# Shaping a Minibinder for an F420-Dependent Oxidoreductase

The target is a bacterial TIGR03668 family PPOX class F420-dependent oxidoreductase.

Target sequence: MTAWEQALIADHRVARLATVDATGQPHVVPIVFAFDGSRLYTPIDAKPKRVGAYQLQRVRNIQANPHVAIVIDDYSEDWRQLAWVQIRGTARLVEAGPEHATGVALLHAKYSQYEAMPLHDRPIIVITPSRITGWSGEKTTGSRSGSGRGSREEQP

Starting binder: MVEEYMKKLKKVVKILEKLLKNSKKYQKRLKFFEDSYEYLKETGTSSTIAKAFYKYAKSFLKKYLKKQ

Every structure and binding outcome here is computed by a predictive model, and none is measured.

## Along the binder's third helix

Problem: What happens when we mutate lysine 55 to isoleucine?

Solution: Predicted binding is essentially unchanged, and the starting design remains the incumbent, our best so far. Isoleucine rests against the target's Ala109, which lysine only grazes, but the closer contact brings no evident benefit.

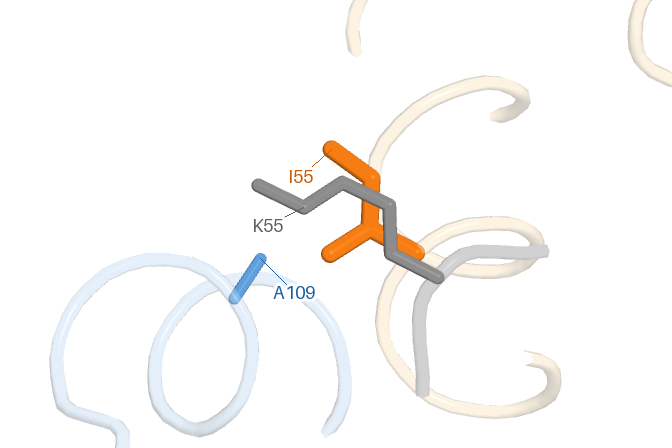
Lysine 55 to isoleucine, with the old side chain in gray, the new in orange and the target's Ala109 in blue. Here and below, any dashes link polar atoms that lie close in one sampled model; the text counts only contacts that most of the models share.

Problem: How does threonine 48 to glutamine fare?

Solution: It is a predicted gain, and this design becomes the incumbent. Threonine has no consistent partner, whereas glutamine hydrogen-bonds to the target's Phe35 backbone and lies against its Leu106. The longer side chain probably brings a polar group within reach of the Phe35 loop.

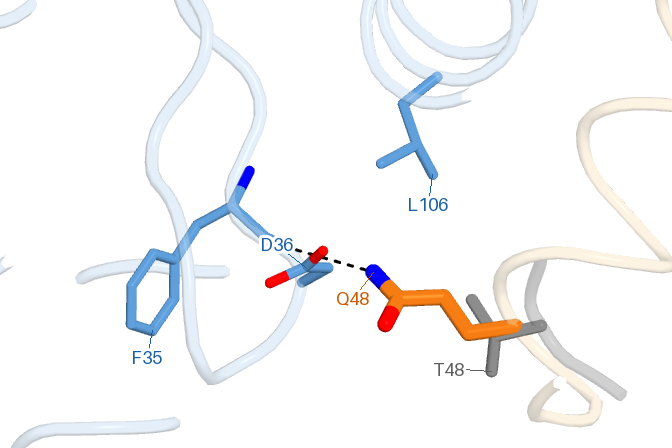
Threonine 48 to glutamine, with target residues Phe35, Asp36 and Leu106.

Problem: With Gln48 in place, what about alanine 52 to tyrosine?

Solution: The predicted loss is large. Alanine sits against the target's Ala105 and Leu106; with tyrosine, the binder cannot be placed reliably. Space that suits a methyl group likely cannot hold a ring.

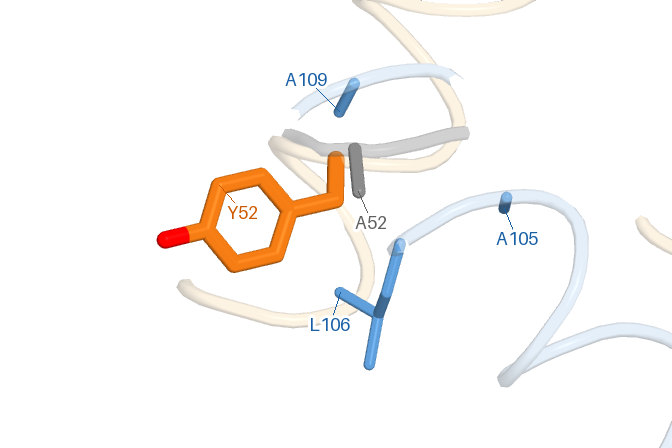
Alanine 52 to tyrosine, with target residues Ala105, Leu106 and Ala109.

Problem: What would you expect from phenylalanine 53 to glutamate?

Solution: This mutation is predicted to weaken binding greatly. The ring covers the target's Ala101, Thr102 and Ala105. Glutamate keeps Ala105 and hydrogen-bonds to Thr102 but gives up Ala101, and the binder's Lys55 and Ser59 lose contacts too. A hydrogen bond probably cannot repay the cost of putting charge on this largely nonpolar patch.

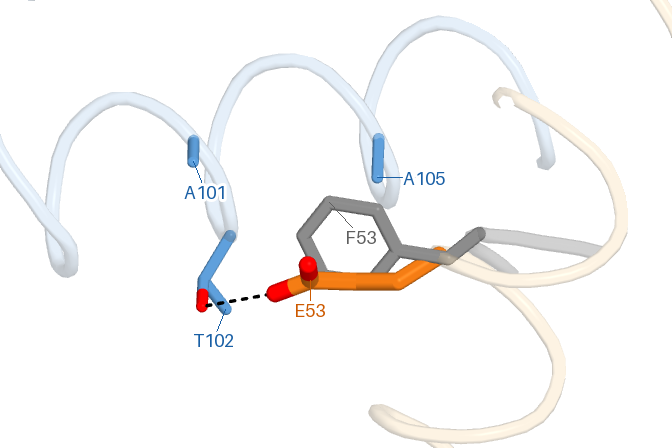
Phenylalanine 53 to glutamate, with target residues Ala101, Thr102 and Ala105.

## Beside the target's loops

Problem: On the binder's second helix, what does tyrosine 39 to valine do?

Solution: It is computed to be unfavorable. Tyrosine spans the target's Gly97, Pro98 and Ala101, where a loop enters a helix. Valine reaches only Pro98, apparently too short to cover the junction.

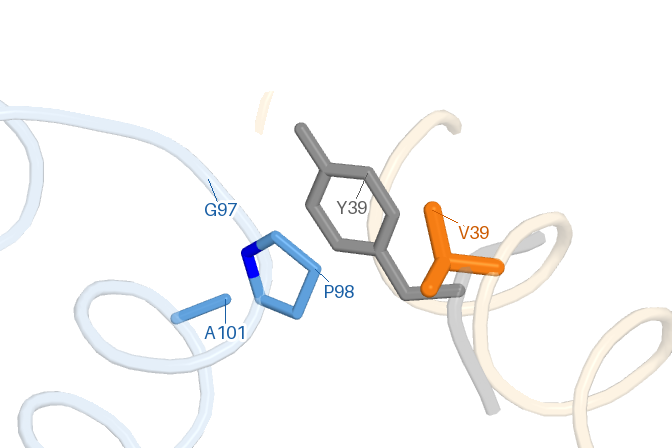
Tyrosine 39 to valine, with target residues Gly97, Pro98 and Ala101.

Problem: And lysine 28 to leucine, on the same helix?

Solution: Predicted binding holds level, so the incumbent stays. Either side chain merely brushes the target's His120 and Asp121, suggesting a peripheral position.

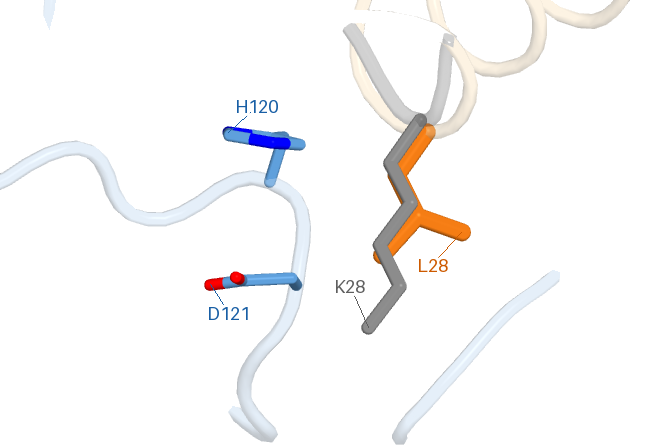
Lysine 28 to leucine, with target residues His120 and Asp121.

Problem: On the third helix, how does isoleucine 49 to arginine turn out?

Solution: The trial gives a predicted loss. Arginine preserves isoleucine's contact with the target's Thr102 and adds a salt bridge to its Asp36, so the contacts do not explain the result.

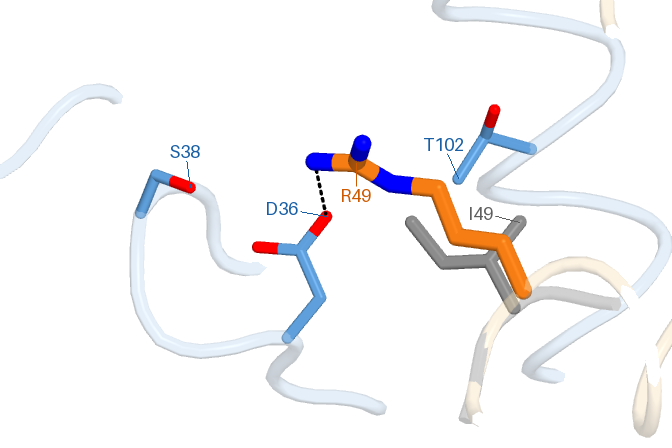
Isoleucine 49 to arginine, with target residues Asp36, Ser38 and Thr102.

Problem: What follows from arginine 29 to glutamate, on the second helix?

Solution: Binding is predicted to weaken. Arginine leans on the target's Pro118 and His120 and hydrogen-bonds to the latter. Glutamate retains only the His120 packing, and the binder's Lys63 loses its salt bridge to the target's Glu115. The missing hydrogen bond, or negative charge near the target's Asp121, may be responsible.

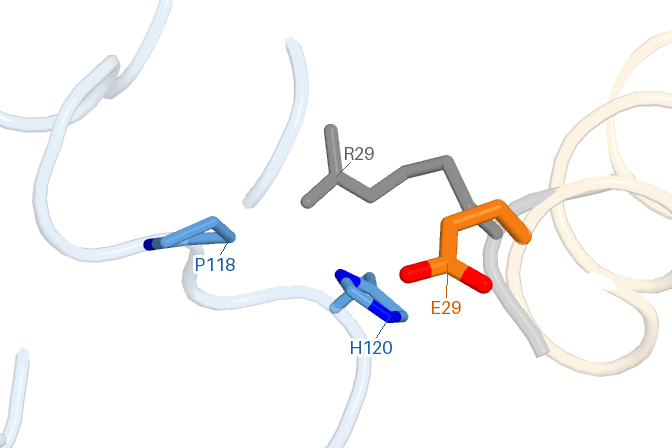
Arginine 29 to glutamate, with target residues Pro118 and His120.

## Facing the target's helix

Problem: Suppose we change tyrosine 56 to serine, on the third helix. What happens?

Solution: The mutation is computed to be strongly unfavorable. Tyrosine lies against the target's His108, while the serine design has no dependable bound arrangement. Serine offers a hydroxyl but presumably cannot hold it out as tyrosine's ring does.

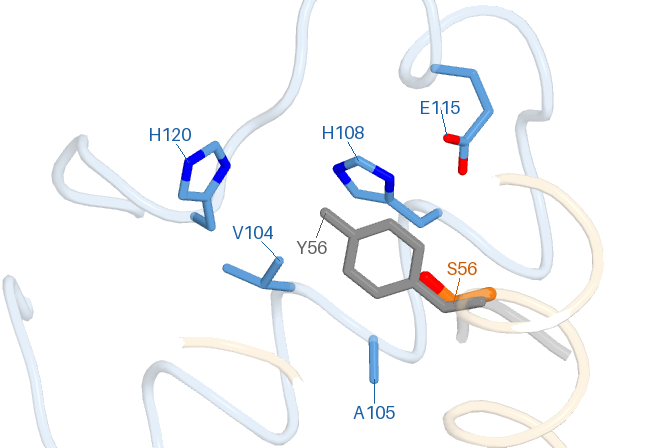
Tyrosine 56 to serine, with target residues including Val104, Ala105 and His108.

Problem: On that same helix, what of glutamine 48 to valine?

Solution: A predicted loss results, so Gln48 stays. Valine's side chain cannot hydrogen-bond to the target's Phe35 backbone and scarcely reaches its Leu106. Like the similarly shaped threonine, it seems to lack the length and amide this position favors.

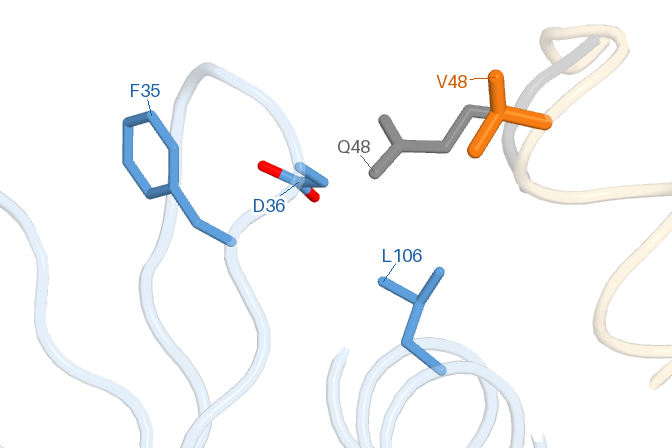
Glutamine 48 to valine, with target residues Phe35, Asp36 and Leu106.

Problem: How does the design respond to serine 36 to glutamine, on the second helix?

Solution: Binding is predicted to weaken sharply. Glutamine presses on the target's Ala101, which serine only skims, but the binder's Tyr39 loses both Ala101 and Gly97, and its Lys63 salt bridge disappears. The larger residue may be wedging the surfaces apart.

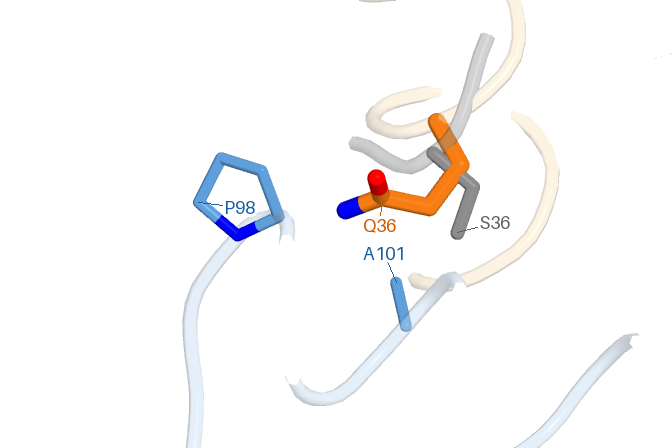
Serine 36 to glutamine, with target residues Pro98 and Ala101.

Problem: On the third helix, where does alanine 52 to methionine lead?

Solution: It leads to a large predicted loss. Methionine keeps the target's Leu106 and trades Ala105 for Ala109, while the binder's Gln48 loses its hydrogen bond and Lys55 its packing. As with tyrosine here, crowding is the likely cause, even for a flexible side chain.

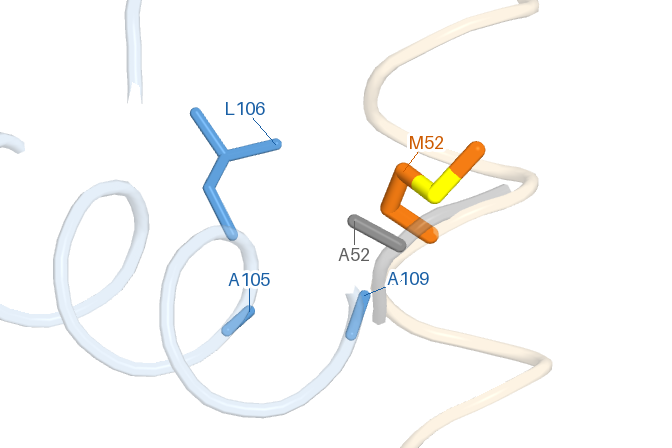
Alanine 52 to methionine, with target residues Ala105, Leu106 and Ala109.

Problem: What does serine 36 to lysine do on the second helix?

Solution: This is computed to be highly unfavorable. Serine's faint contact with the target's Ala101 gives way to a complex too uncertain to interpret. Together with the glutamine trial, this suggests little room for long side chains.

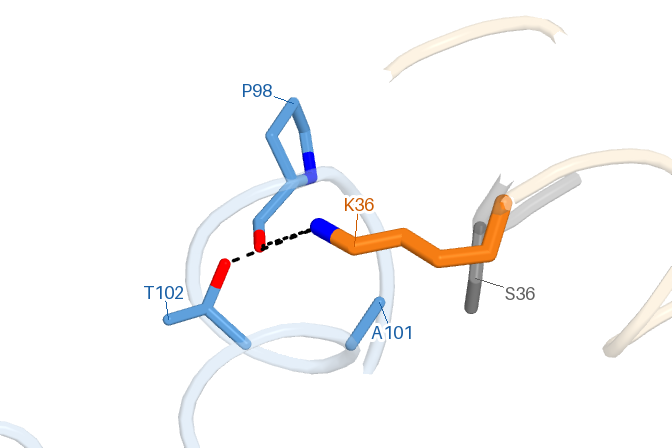
Serine 36 to lysine, with target residues Pro98, Ala101 and Thr102.

Problem: What is your guess for tyrosine 56 to phenylalanine, on the third helix?

Solution: The predicted loss is large. The ring still meets the target's His108 and adds Val104, though the binder's Lys55 comes away from Ala109. These shifts hardly explain so much. The hydroxyl may matter: Tyr56 hydrogen-bonds to His108 in the starting design, although that bond is not seen in the incumbent.

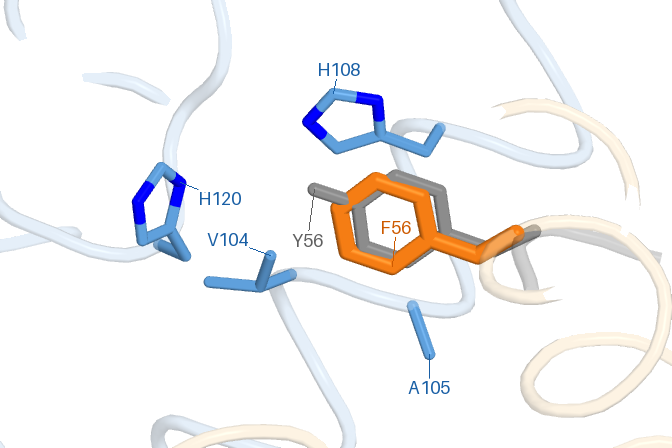
Tyrosine 56 to phenylalanine, with target residues Val104, Ala105, His108 and His120.

## Around the rim and across the center

Problem: On the second helix, how does arginine 29 to glutamine compare?

Solution: It is predicted to strengthen binding, and Gln29 joins Gln48 in the incumbent. Glutamine keeps both the packing and the hydrogen bond with the target's His120. The binder's Tyr56 also gains contact with the target's Val104 and a hydrogen bond to its His108. The Pro118 contact and the binder's Lys63 salt bridge vanish, as they do with glutamate, so neither appears essential. A neutral hydrogen-bonding group may suit this spot better than either charge.

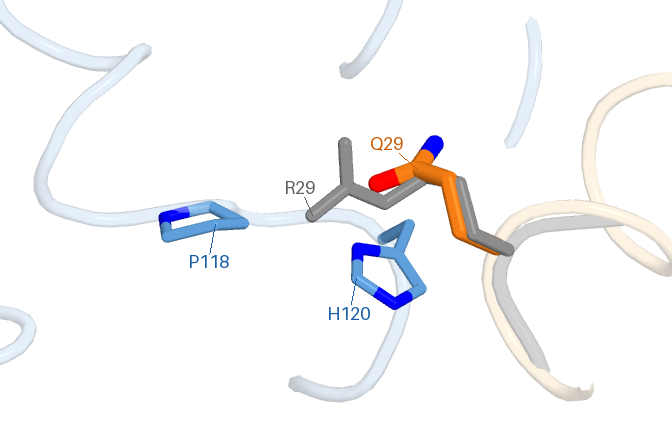
Arginine 29 to glutamine, with target residues Pro118 and His120.

Problem: Farther along that helix, what comes of threonine 43 to glutamate?

Solution: The computed effect is neutral, and the mutation is not kept. Threonine has no lasting contact; glutamate reaches the target's Pro98 without apparent reward.

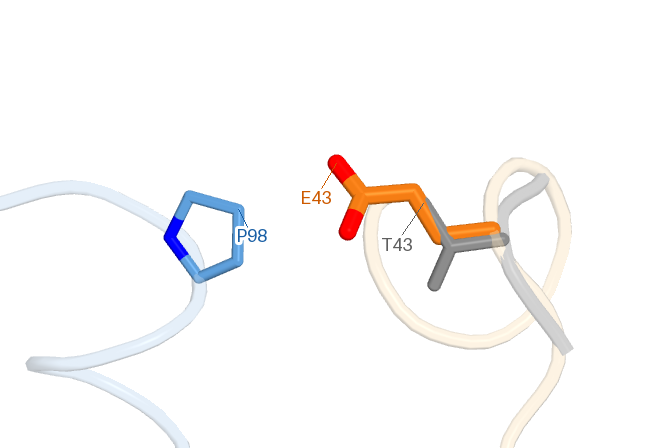
Threonine 43 to glutamate, with target residue Pro98.

Problem: How about tyrosine 56 to threonine, on the third helix?

Solution: It is predicted to weaken binding severely. Tyrosine now nestles against the target's Val104, Ala105 and His108 and hydrogen-bonds to the histidine. With threonine, no trustworthy placement emerges. The three replacements together suggest that ring and hydroxyl are both needed.

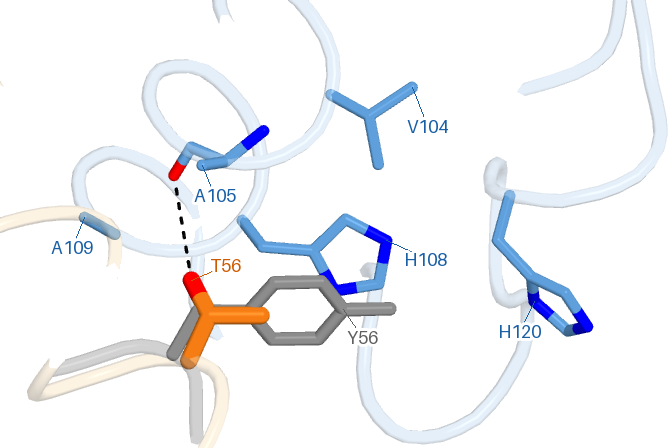
Tyrosine 56 to threonine, with target residues including Val104, Ala105 and His108.

## The whole interface

The best design carries threonine 48 to glutamine and arginine 29 to glutamine. It shows a large predicted gain over the start, and its interface is modelled with confidence.

Final binder: MVEEYMKKLKKVVKILEKLLKNSKKYQKQLKFFEDSYEYLKETGTSSQIAKAFYKYAKSFLKKYLKKQ

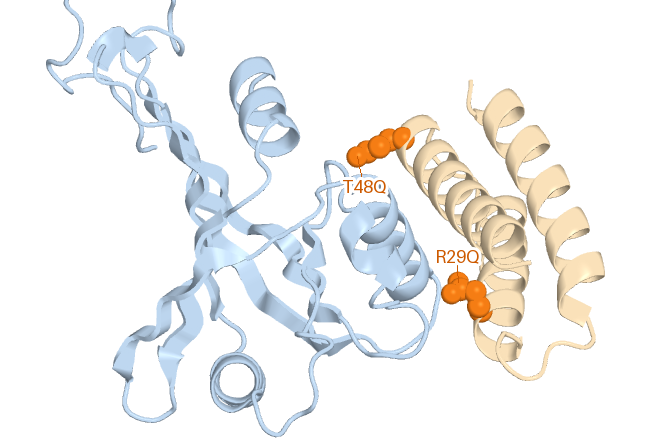
The final complex, with the target in pale blue, the binder in pale orange and the mutated side chains, Gln29 and Gln48, as orange spheres.

What does this target want? The predictions favor aromatic side chains over its helix from Pro98 to Ala109. The binder's Tyr39 covers the start of that helix, Phe53 lies over the small residues in its middle, and Tyr56 brings a ring and hydroxyl to the target's His108. The binder's Phe32 contacts the target's Ala101, Val104 and His120, though no trial tests it.

Beside this core, the predictions favor neutral amides: Gln48 for the target's Phe35 backbone and Gln29 for its His120. The binder's Ser59 and Lys63, also untested, hydrogen-bond to the target's Glu115. Binder positions 28, 43 and 55 are indifferent to the one replacement tried at each.

The predictions also favor keeping the binder's Ser36 and Ala52 small, and Ile49 over arginine despite the salt bridge on offer. They argue against bulk where the helices approach closely, negative charge at binder positions 29 and 53, and trimming Tyr39 or Tyr56.